The binder covers a surface of a bacterial universal stress family protein that is built around a strand near the end of the target's chain. Helices and loops flank this strand, offering a mixture of hydrophobic and charged side chains. The binder, a 93-residue minibinder, meets it mainly with its second strand and first helix. All structures and effects on binding described here are a model's plausible estimates, and none has been measured.

Target sequence: MEKSILVAISDSASSRAVLDCVETLFLNDKEVKITLCHIFRQPSASSELMGKKFTAKETKRREAILLDARARIVNWGGDPARIHTLLAAEPYPTVADGIIDQQKKYHYDIIVIGRKKMSKAEEFVMGDASVRLVRAIEDASILVVKTRQK

Starting binder sequence: GKIRIRIEVPGPIRVDSIYISVETFEYIANLLIKKGLPIKIIIVLDDDDDDDIDDEDFKEAEKIAKELAKKLGRDVIIKSPFGSKKIKKKKKK

Predicted complex (target, then binder):
């Protein structure tokens, strides 16, 4: 049975760890379809203040992040027909809200996310996106990949 | 109440925790075990929706924990707001 995997890609060190995990666990499984997803939280009000050229430049940069991630997986032997990209560009309140929206639109069996090291104060004030996703998503398994500093 | 399955992966691999539906649990758990990781399997009973945790939830959690401990050769911990219980793997004979 084919399994559909959503992989959350950011432009941080946690994305490299996420890609390492995906390559290690899923690359050799012919029954896996991978969607590399980036959530571009567009400011709803300030996008016009910053101009359309800024938004287009950011969109291109984020698309390049996804294409580079796909190329890496394909270079390691991933089947190009099974590796897709998705840029979700909306004024989401959080990245987690963007991921929840993708799950509502498309069914995935597994969601892979990265988690940066945060101070105890940051975790207390901001909350952890992985906790929010686990509470909100009931029809997928969530893999949380922790980034090691250095 | 809800029953969720969590895998904790300590050590050098970069997976902190996994919440797994029953349908995908064995797939992911077996991948991690093949990598030789000292995984910890936790069944979480949660009452954060409209349903309270009842005796049938506990019975179902214990049934799942016993099956997983047997199939995977790992202890399984049941956690709830009321405490924790460990289901030991079966000894080899």
């Amino acid at each position: 049975m084919e399994k559909s995997i959503l992989v959350a890609i950011s432009d941080s060190a946690s994305s490299r760890a996420v890609l390492d995990c995906v390559e290690t666990l899923f690359l050799n499984d012919k029954e896996v379809k991978i969607t590399l997803c980036h959530i571009f939280r567009q400011p709803s009000a300030s996008s016009e203040l910053m101009g359309k050229k800024f938004t287009a430049k950011e969109t291109k940069r984020r698309e390049a992040i996804l294409l580079d991630a796909r190329a890496r997986i394909v270079n390691w032997g991933g089947d190009p027909a099974r590796i897709h990209t998705l840029l979700a560009a909306e004024p989401y309140p959080t990245v987690a809200d963007g991921i929840i929206d993708q799950q509502k639109k498309y069914h995935y069996d597994i969601i892979v996310i990265g988690r940066k090291k945060m101070s105890k104060a940051e975790e207390f004030v901001m909350g952890d996106a992985s906790v929010r996703l686990v509470r909100a998503i009931e029809d997928a398994s969530i893999l949380v990949v922790k980034t090691r500093q250095k | 109440g809800k029953i969720r399955i969590r895998i904790e992966v300590p050590g050098p691999i970069r997976v902190d925790s996994i919440y797994i539906s029953v349908e995908t649990f064995e797939y992911i758990a077996n991948l991690l075990i093949k990598k030789g990781l000292p995984i910890k399997i936790i069944i979480v009973l949660d009452d954060d929706d409209d349903d309270d945790i009842d005796d049938e939830d506990f019975k179902e959690a214990e049934k799942i924990a016993k099956e997983l401990a047997k199939k995977l050769g790992r202890d399984v911990i049941i956690k709830s707001p009321f405490g924790s219980k460990k289901i030991k793997k079966k000894k080899k004979k």

Each candidate is made from the working design, the best design up to that point, and is compared with it.

## Y27K

In the binder's first helix, Y27 lies against target K3 and I110 and hydrogen bonds to target D29. The first candidate replaces it with lysine.

The substitution is predicted to diminish binding greatly and is not kept. The model cannot place this candidate reliably, so its contacts are unknown. Lysine probably lacks the broad surface needed to cover I110, and it would bring a positive charge close to target K3.

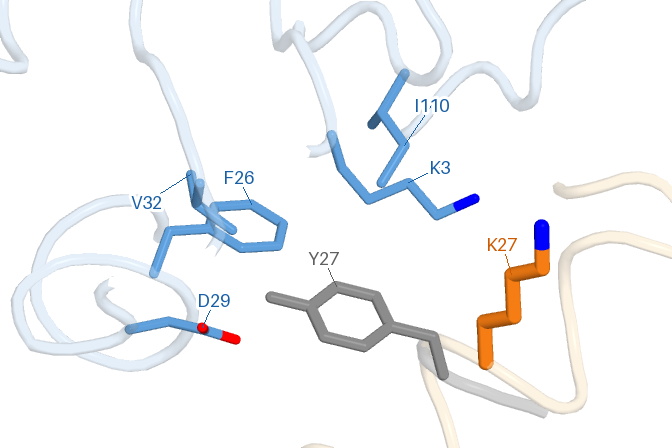
Y27K is shown with target K3, F26, D29 and I110, with the old side chain in gray, the new one in orange and the target's residues in blue. Here and below, any dashes link polar atoms that lie close in one sampled model; the discussion ignores those that don't recur across predictions.

## K2R, I28D and D48V

Three binder residues change together. The loop residues K2 and D48 form salt bridges with target E138 and R135, respectively, while I28 in the first helix rests on target I110.

Predicted binding falls sharply, and the working design stands. No dependable pose emerges. A carboxylate against hydrophobic I110 is a plausible cause, but valine also removes the charge that pairs with R135, and the effects cannot be separated.

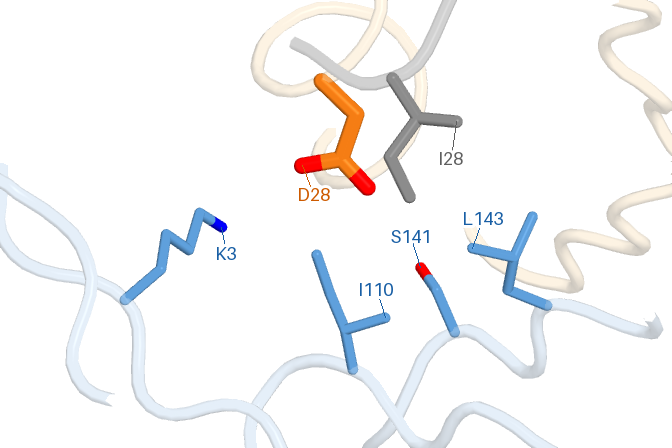
I28D is shown with target K3, I110, S141 and L143.

## S17A

Binder S17, in the second strand, makes a backbone hydrogen bond with the backbone of target V144. Here it becomes alanine.

Binding is predicted to stay about the same, and serine is retained. A17 lies against target L143 instead of pairing with V144. The hydroxyl appears to contribute little at this stage, or the new hydrophobic contact offsets what is lost.

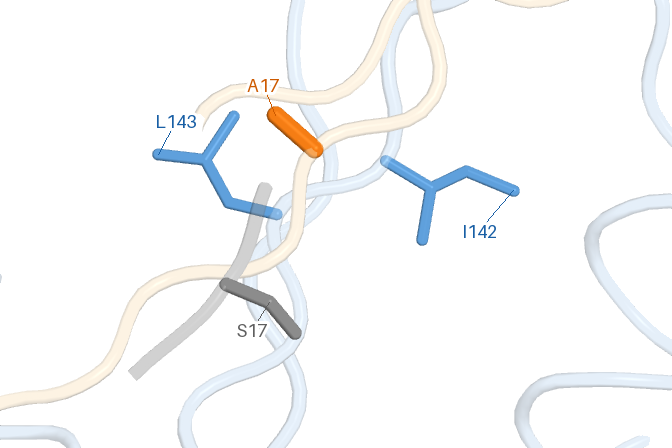
S17A is shown with target I142 and L143, with the old binder laid onto the new pose.

## R4E

R4E reverses a charge in the binder's first strand, where the arginine only grazes target V134 and R135.

The model predicts diminished binding, so the substitution is dropped. Glutamate might seem a natural partner for R135, yet the candidate has no trustworthy pose, and the faint original contacts do not explain the loss.

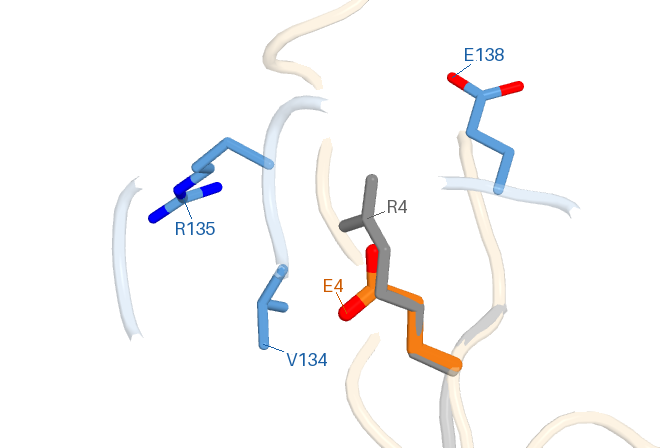
R4E is shown with target V134, R135 and E138, with the variant laid onto the earlier design's pose.

## L31I

Binder L31, in the first helix, contacts target F26. Isoleucine keeps its size and hydrophobicity but moves the branch closer to the backbone.

This substitution is predicted to boost binding and enters the working design. I31 reaches both L25 and F26 of the target, suggesting that its shape fits this hydrophobic patch better. Elsewhere, binder D16 loses its salt bridge with target R115 and its backbone bond with target V144.

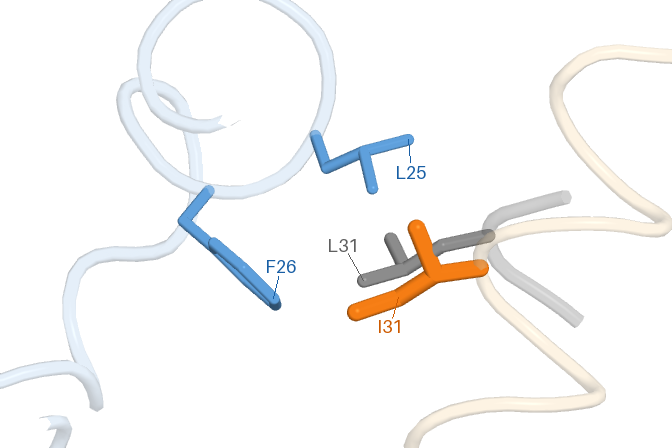
L31I is shown with target L25 and F26.

## R14E, D16L and I18Q

These substitutions fall on one face of the binder's second strand. In the working design, R14 brushes target V145 and K146, D16 brushes target V144, and I18 has no consistent partner.

Together they boost predicted binding, and all are carried forward. E14 pairs its backbone with target V144 and forms a salt bridge with target K146. L16 pairs with target I142 and lies against target S130 and V134. Q18 hydrogen bonds to the backbone of target V134 and R135 and contacts E138, whose backbone also gains a bond from binder S21. Binder V15 and Y27 lose contact with target L143 and D29, respectively.

Relative to the start, the strand pairing has slipped by two residues. The new alignment probably benefits from matching an acid to a basic patch, a hydrophobic group to V134 and an amide to exposed backbone, although no single substitution can be credited.

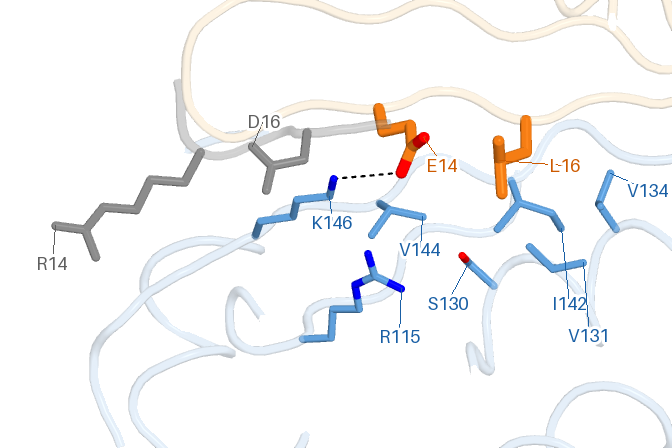
R14E and D16L are shown with target R115, S130, V134, I142, V144 and K146, with the old binder laid onto the new pose.

## I13M and Q18Y

In the same binder strand, I13 touches target C21, and Q18 bonds to the backbone of target V134 and R135. They become methionine and tyrosine.

A large drop in predicted binding follows, and neither is adopted. The pose shifts: M13 has no lasting contact, while Y18 lies against target V134 and V144 and pairs with target I142. Binder E14 and L16 now pair with target K146 and V144, as those positions did at the start, and the E14 salt bridge with K146 disappears. Losing the glutamine's bonds may release the strand from its better alignment, though I13M could also contribute.

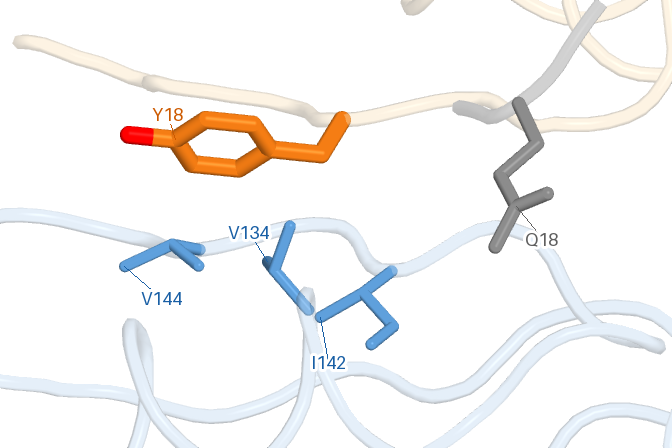
Q18Y is shown with target V134, I142 and V144, with the old binder laid onto the new pose.

## P12D

Binder P12, early in the second strand, shares a backbone hydrogen bond with target K146. This candidate puts aspartate there.

Binding is predicted to be boosted, and D12 joins the working design. The bond to K146 persists, and the backbone of binder G11 gains one to target K117, although binder E14 comes near the like charge of target D128. Removing the proline ring may let the strand settle more comfortably, and a negative charge should suit the nearby lysines.

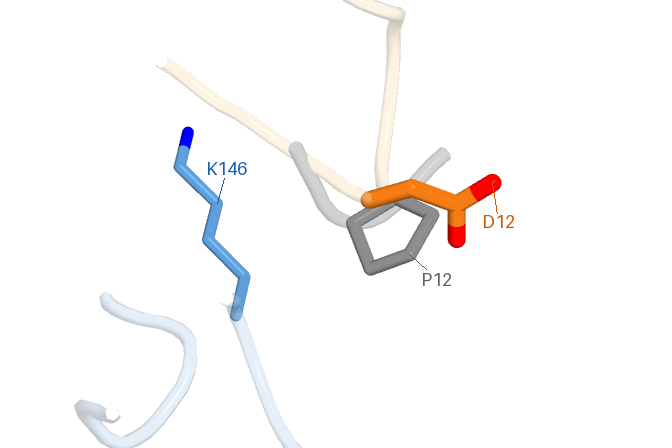
P12D is shown with target K146.

## T24I

Binder T24, in the first helix, sits against target D109 and I110. Isoleucine preserves its branching but is larger and has no hydroxyl.

The candidate is set aside because it is predicted to diminish binding. I24 keeps those contacts and also reaches target K3. A wholly nonpolar side chain may be poorly suited to a site bordered by charged D109 and K3, even when it touches more of the target.

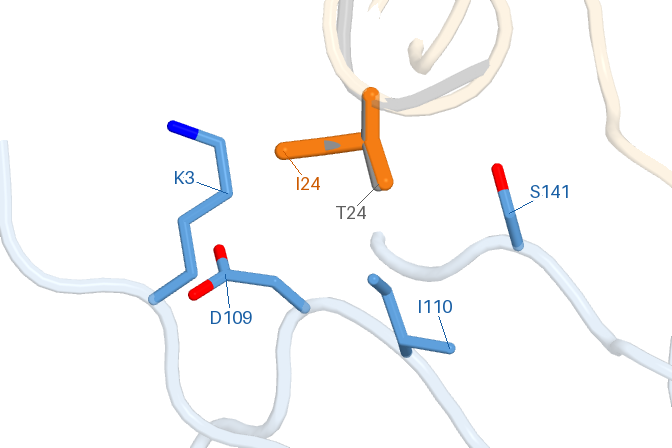
T24I is shown with target K3, D109, I110 and S141.

## S21G

In the loop before the binder's first helix, S21 hydrogen bonds to the backbone of target E138 and A140. Glycine removes the side chain altogether.

Predicted binding diminishes, so serine stays. G21 makes only glancing contact with target E138 and S141. It probably leaves this part of the interface unfilled and makes the binder loop more flexible.

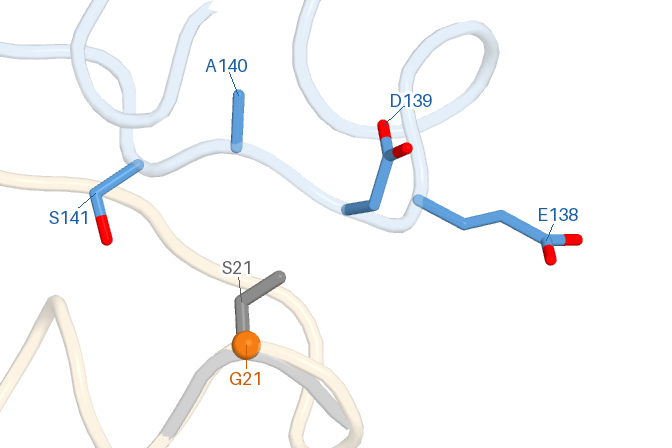
S21G is shown with target E138, D139, A140 and S141.

## V15W, Q18H and D48M

In the binder's second strand, V15 lightly touches target S141, I142 and L143, and Q18 bonds to the backbone of target V134 and R135. The loop residue D48 forms a salt bridge with R135.

Replacing all three is predicted to diminish binding substantially, and the working design is unchanged. W15 lies against target I110 and L143, H18 keeps the bond to V134 but not to R135, and M48 touches R135 without pairing with its charge. Binder D12 gains a salt bridge with target K117 as G11 loses its bond there. Weaker polar contacts around R135 or the bulk of tryptophan could each be responsible.

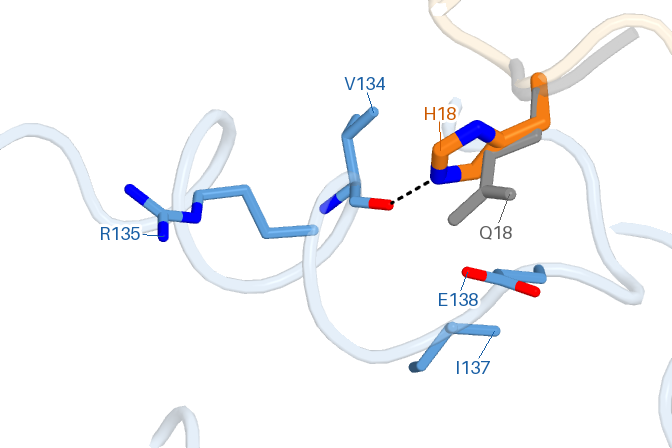
Q18H is shown with target V134, R135, I137 and E138.

## K35N

Binder K35, late in the first helix, lies against target T24 and hydrogen bonds to its backbone. The substitution shortens it to a neutral asparagine.

The predicted effect on binding is negligible, and lysine remains. N35 only skims target T24 and L25, and binder I13 loses its contact with target C21. Neither lost interaction seems to carry much of the interface.

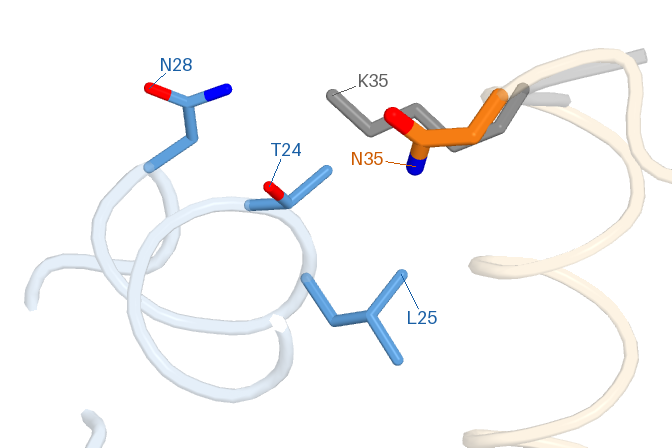
K35N is shown with target T24, L25 and N28.

## L16V

Binder L16 contacts target S130 and V134 while its backbone pairs with target I142. Valine is a carbon shorter and generally favors strands.

Here the model predicts greatly diminished binding, and leucine is kept. V16 retains V134 and I142 but no longer reaches S130, and binder Q18 loses its bond to the backbone of target R135. Binder D12 gains a salt bridge with target K117, and V15 gains contact with target L143. The shorter side chain may loosen the fit in this setting, but these modest changes do not account well for so large a loss.

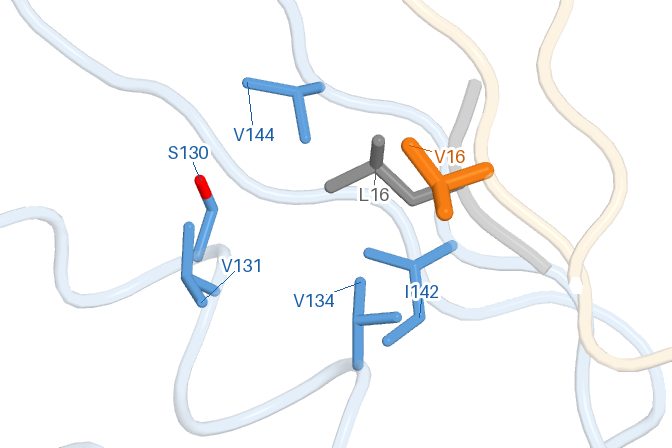
L16V is shown with target S130, V131, V134, I142 and V144.

## I28V

Binder I28 rests on target I110, and valine trims it by one methyl group.

Binding is expected to diminish, so the substitution is not carried forward. V28 still touches I110, while binder I13 loses target C21. That contact also disappears with K35N at little predicted cost, so thinner coverage of I110 is the likelier explanation.

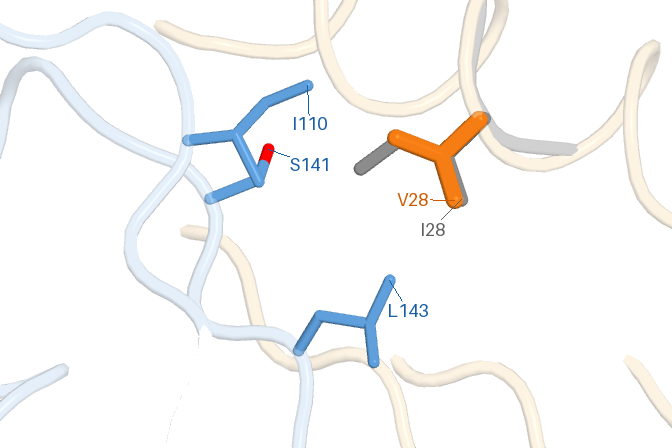
I28V is shown with target I110, S141 and L143.

## L16V and S21A

This candidate combines valine in place of binder L16, which contacts target S130 and V134, with alanine in place of binder S21, which bonds to the backbone of target E138 and A140.

The pair is predicted to boost binding and becomes part of the working design. V16 again keeps V134 and its pairing with target I142, and A21 nestles against target D139 and A140. Binder E14 moves away from the like charge of target D128, while binder Q18 and D46 lose their interactions with target R135.

Since L16V alone is strongly unfavorable in the model, S21A makes the difference in this background, although it is never tried alone. Its methyl group may supply contact that glycine cannot, while freeing the loop from the serine's bonding geometry so that the strand can accommodate valine.

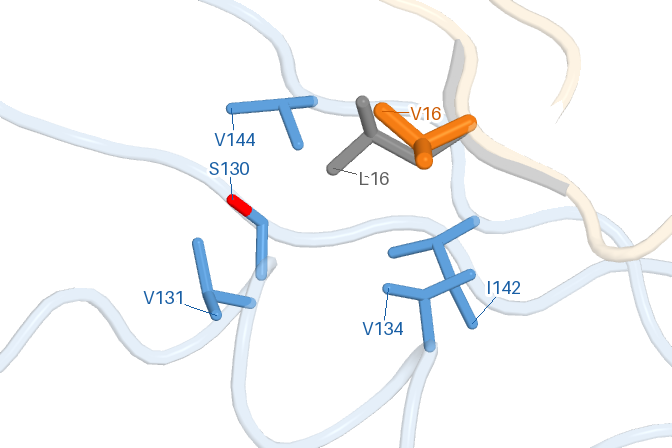
L16V is shown with target S130, V131, V134, I142 and V144.

## T24L

Binder T24, still against target D109 and I110, now becomes leucine.

This is predicted to diminish binding, and threonine is retained. L24 touches target K3 and D109 but loses I110. Binder D46 regains its salt bridge with target R135, while D48 no longer lies against that arginine. As with isoleucine, a larger nonpolar group seems to suit this partly charged site less well than threonine.

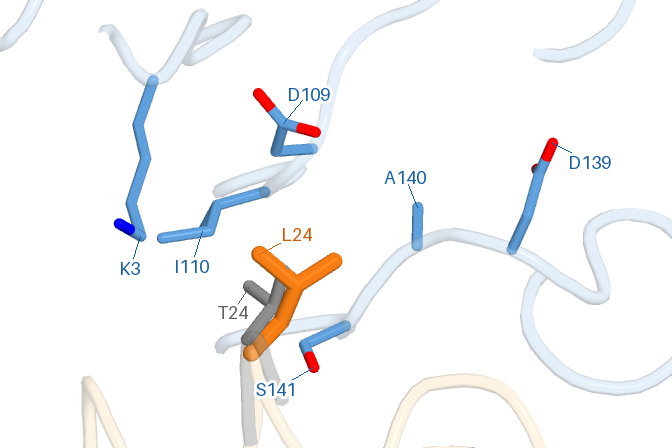
T24L is shown with target K3, D109, I110, D139, A140 and S141.

## What the predictions favor

The best design overall is the candidate that combines L16V and S21A. Relative to the start it carries P12D, R14E, D16V, I18Q, S21A and L31I. It is predicted to bind far better than the starting binder, and its interface is modelled with confidence.

Final binder sequence: GKIRIRIEVPGDIEVVSQYIAVETFEYIANILIKKGLPIKIIIVLDDDDDDDIDDEDFKEAEKIAKELAKKLGRDVIIKSPFGSKKIKKKKKK

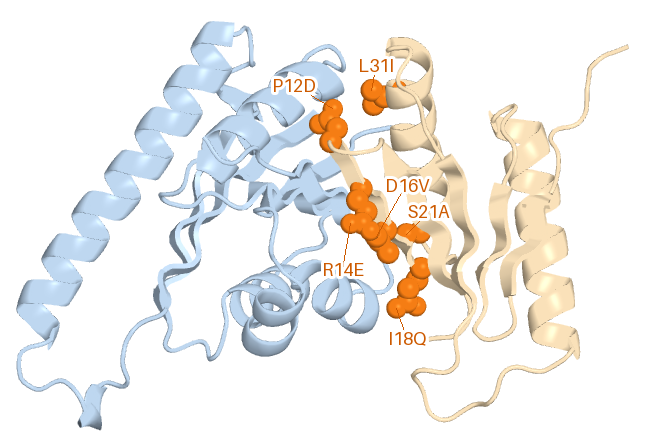
The whole final complex is shown with the target in pale blue, the binder in pale orange and the side chains that differ from the start as orange spheres.

The predictions favor a binder strand whose positions 12, 14 and 16 pair with target K146, V144 and I142. Acidic residues suit binder positions 12 and 14, with E14 forming a salt bridge to target R115 in the final model. Position 16 calls for an aliphatic side chain against target V134, and glutamine at 18 bonds to the nearby target backbone. Positions 16 and 21 are best chosen together, since valine at 16 is favored with alanine at 21 but not with serine.

Along the binder helix, the favored residues are a small, polar threonine at 24, tyrosine at 27 and isoleucine at 28 around target I110, followed by isoleucine at 31 against target L25 and F26. Positions 17 and 35 tolerate the replacements tried.

The predictions argue against glutamate at binder position 4, glycine at 21, larger hydrophobic residues at 24, lysine at 27 and a shorter side chain at 28. With less certainty, because these changes occur only in combinations, they also discourage placing a charge at 28, putting an aromatic ring at 18, and removing the aspartate at 48 that pairs with target R135.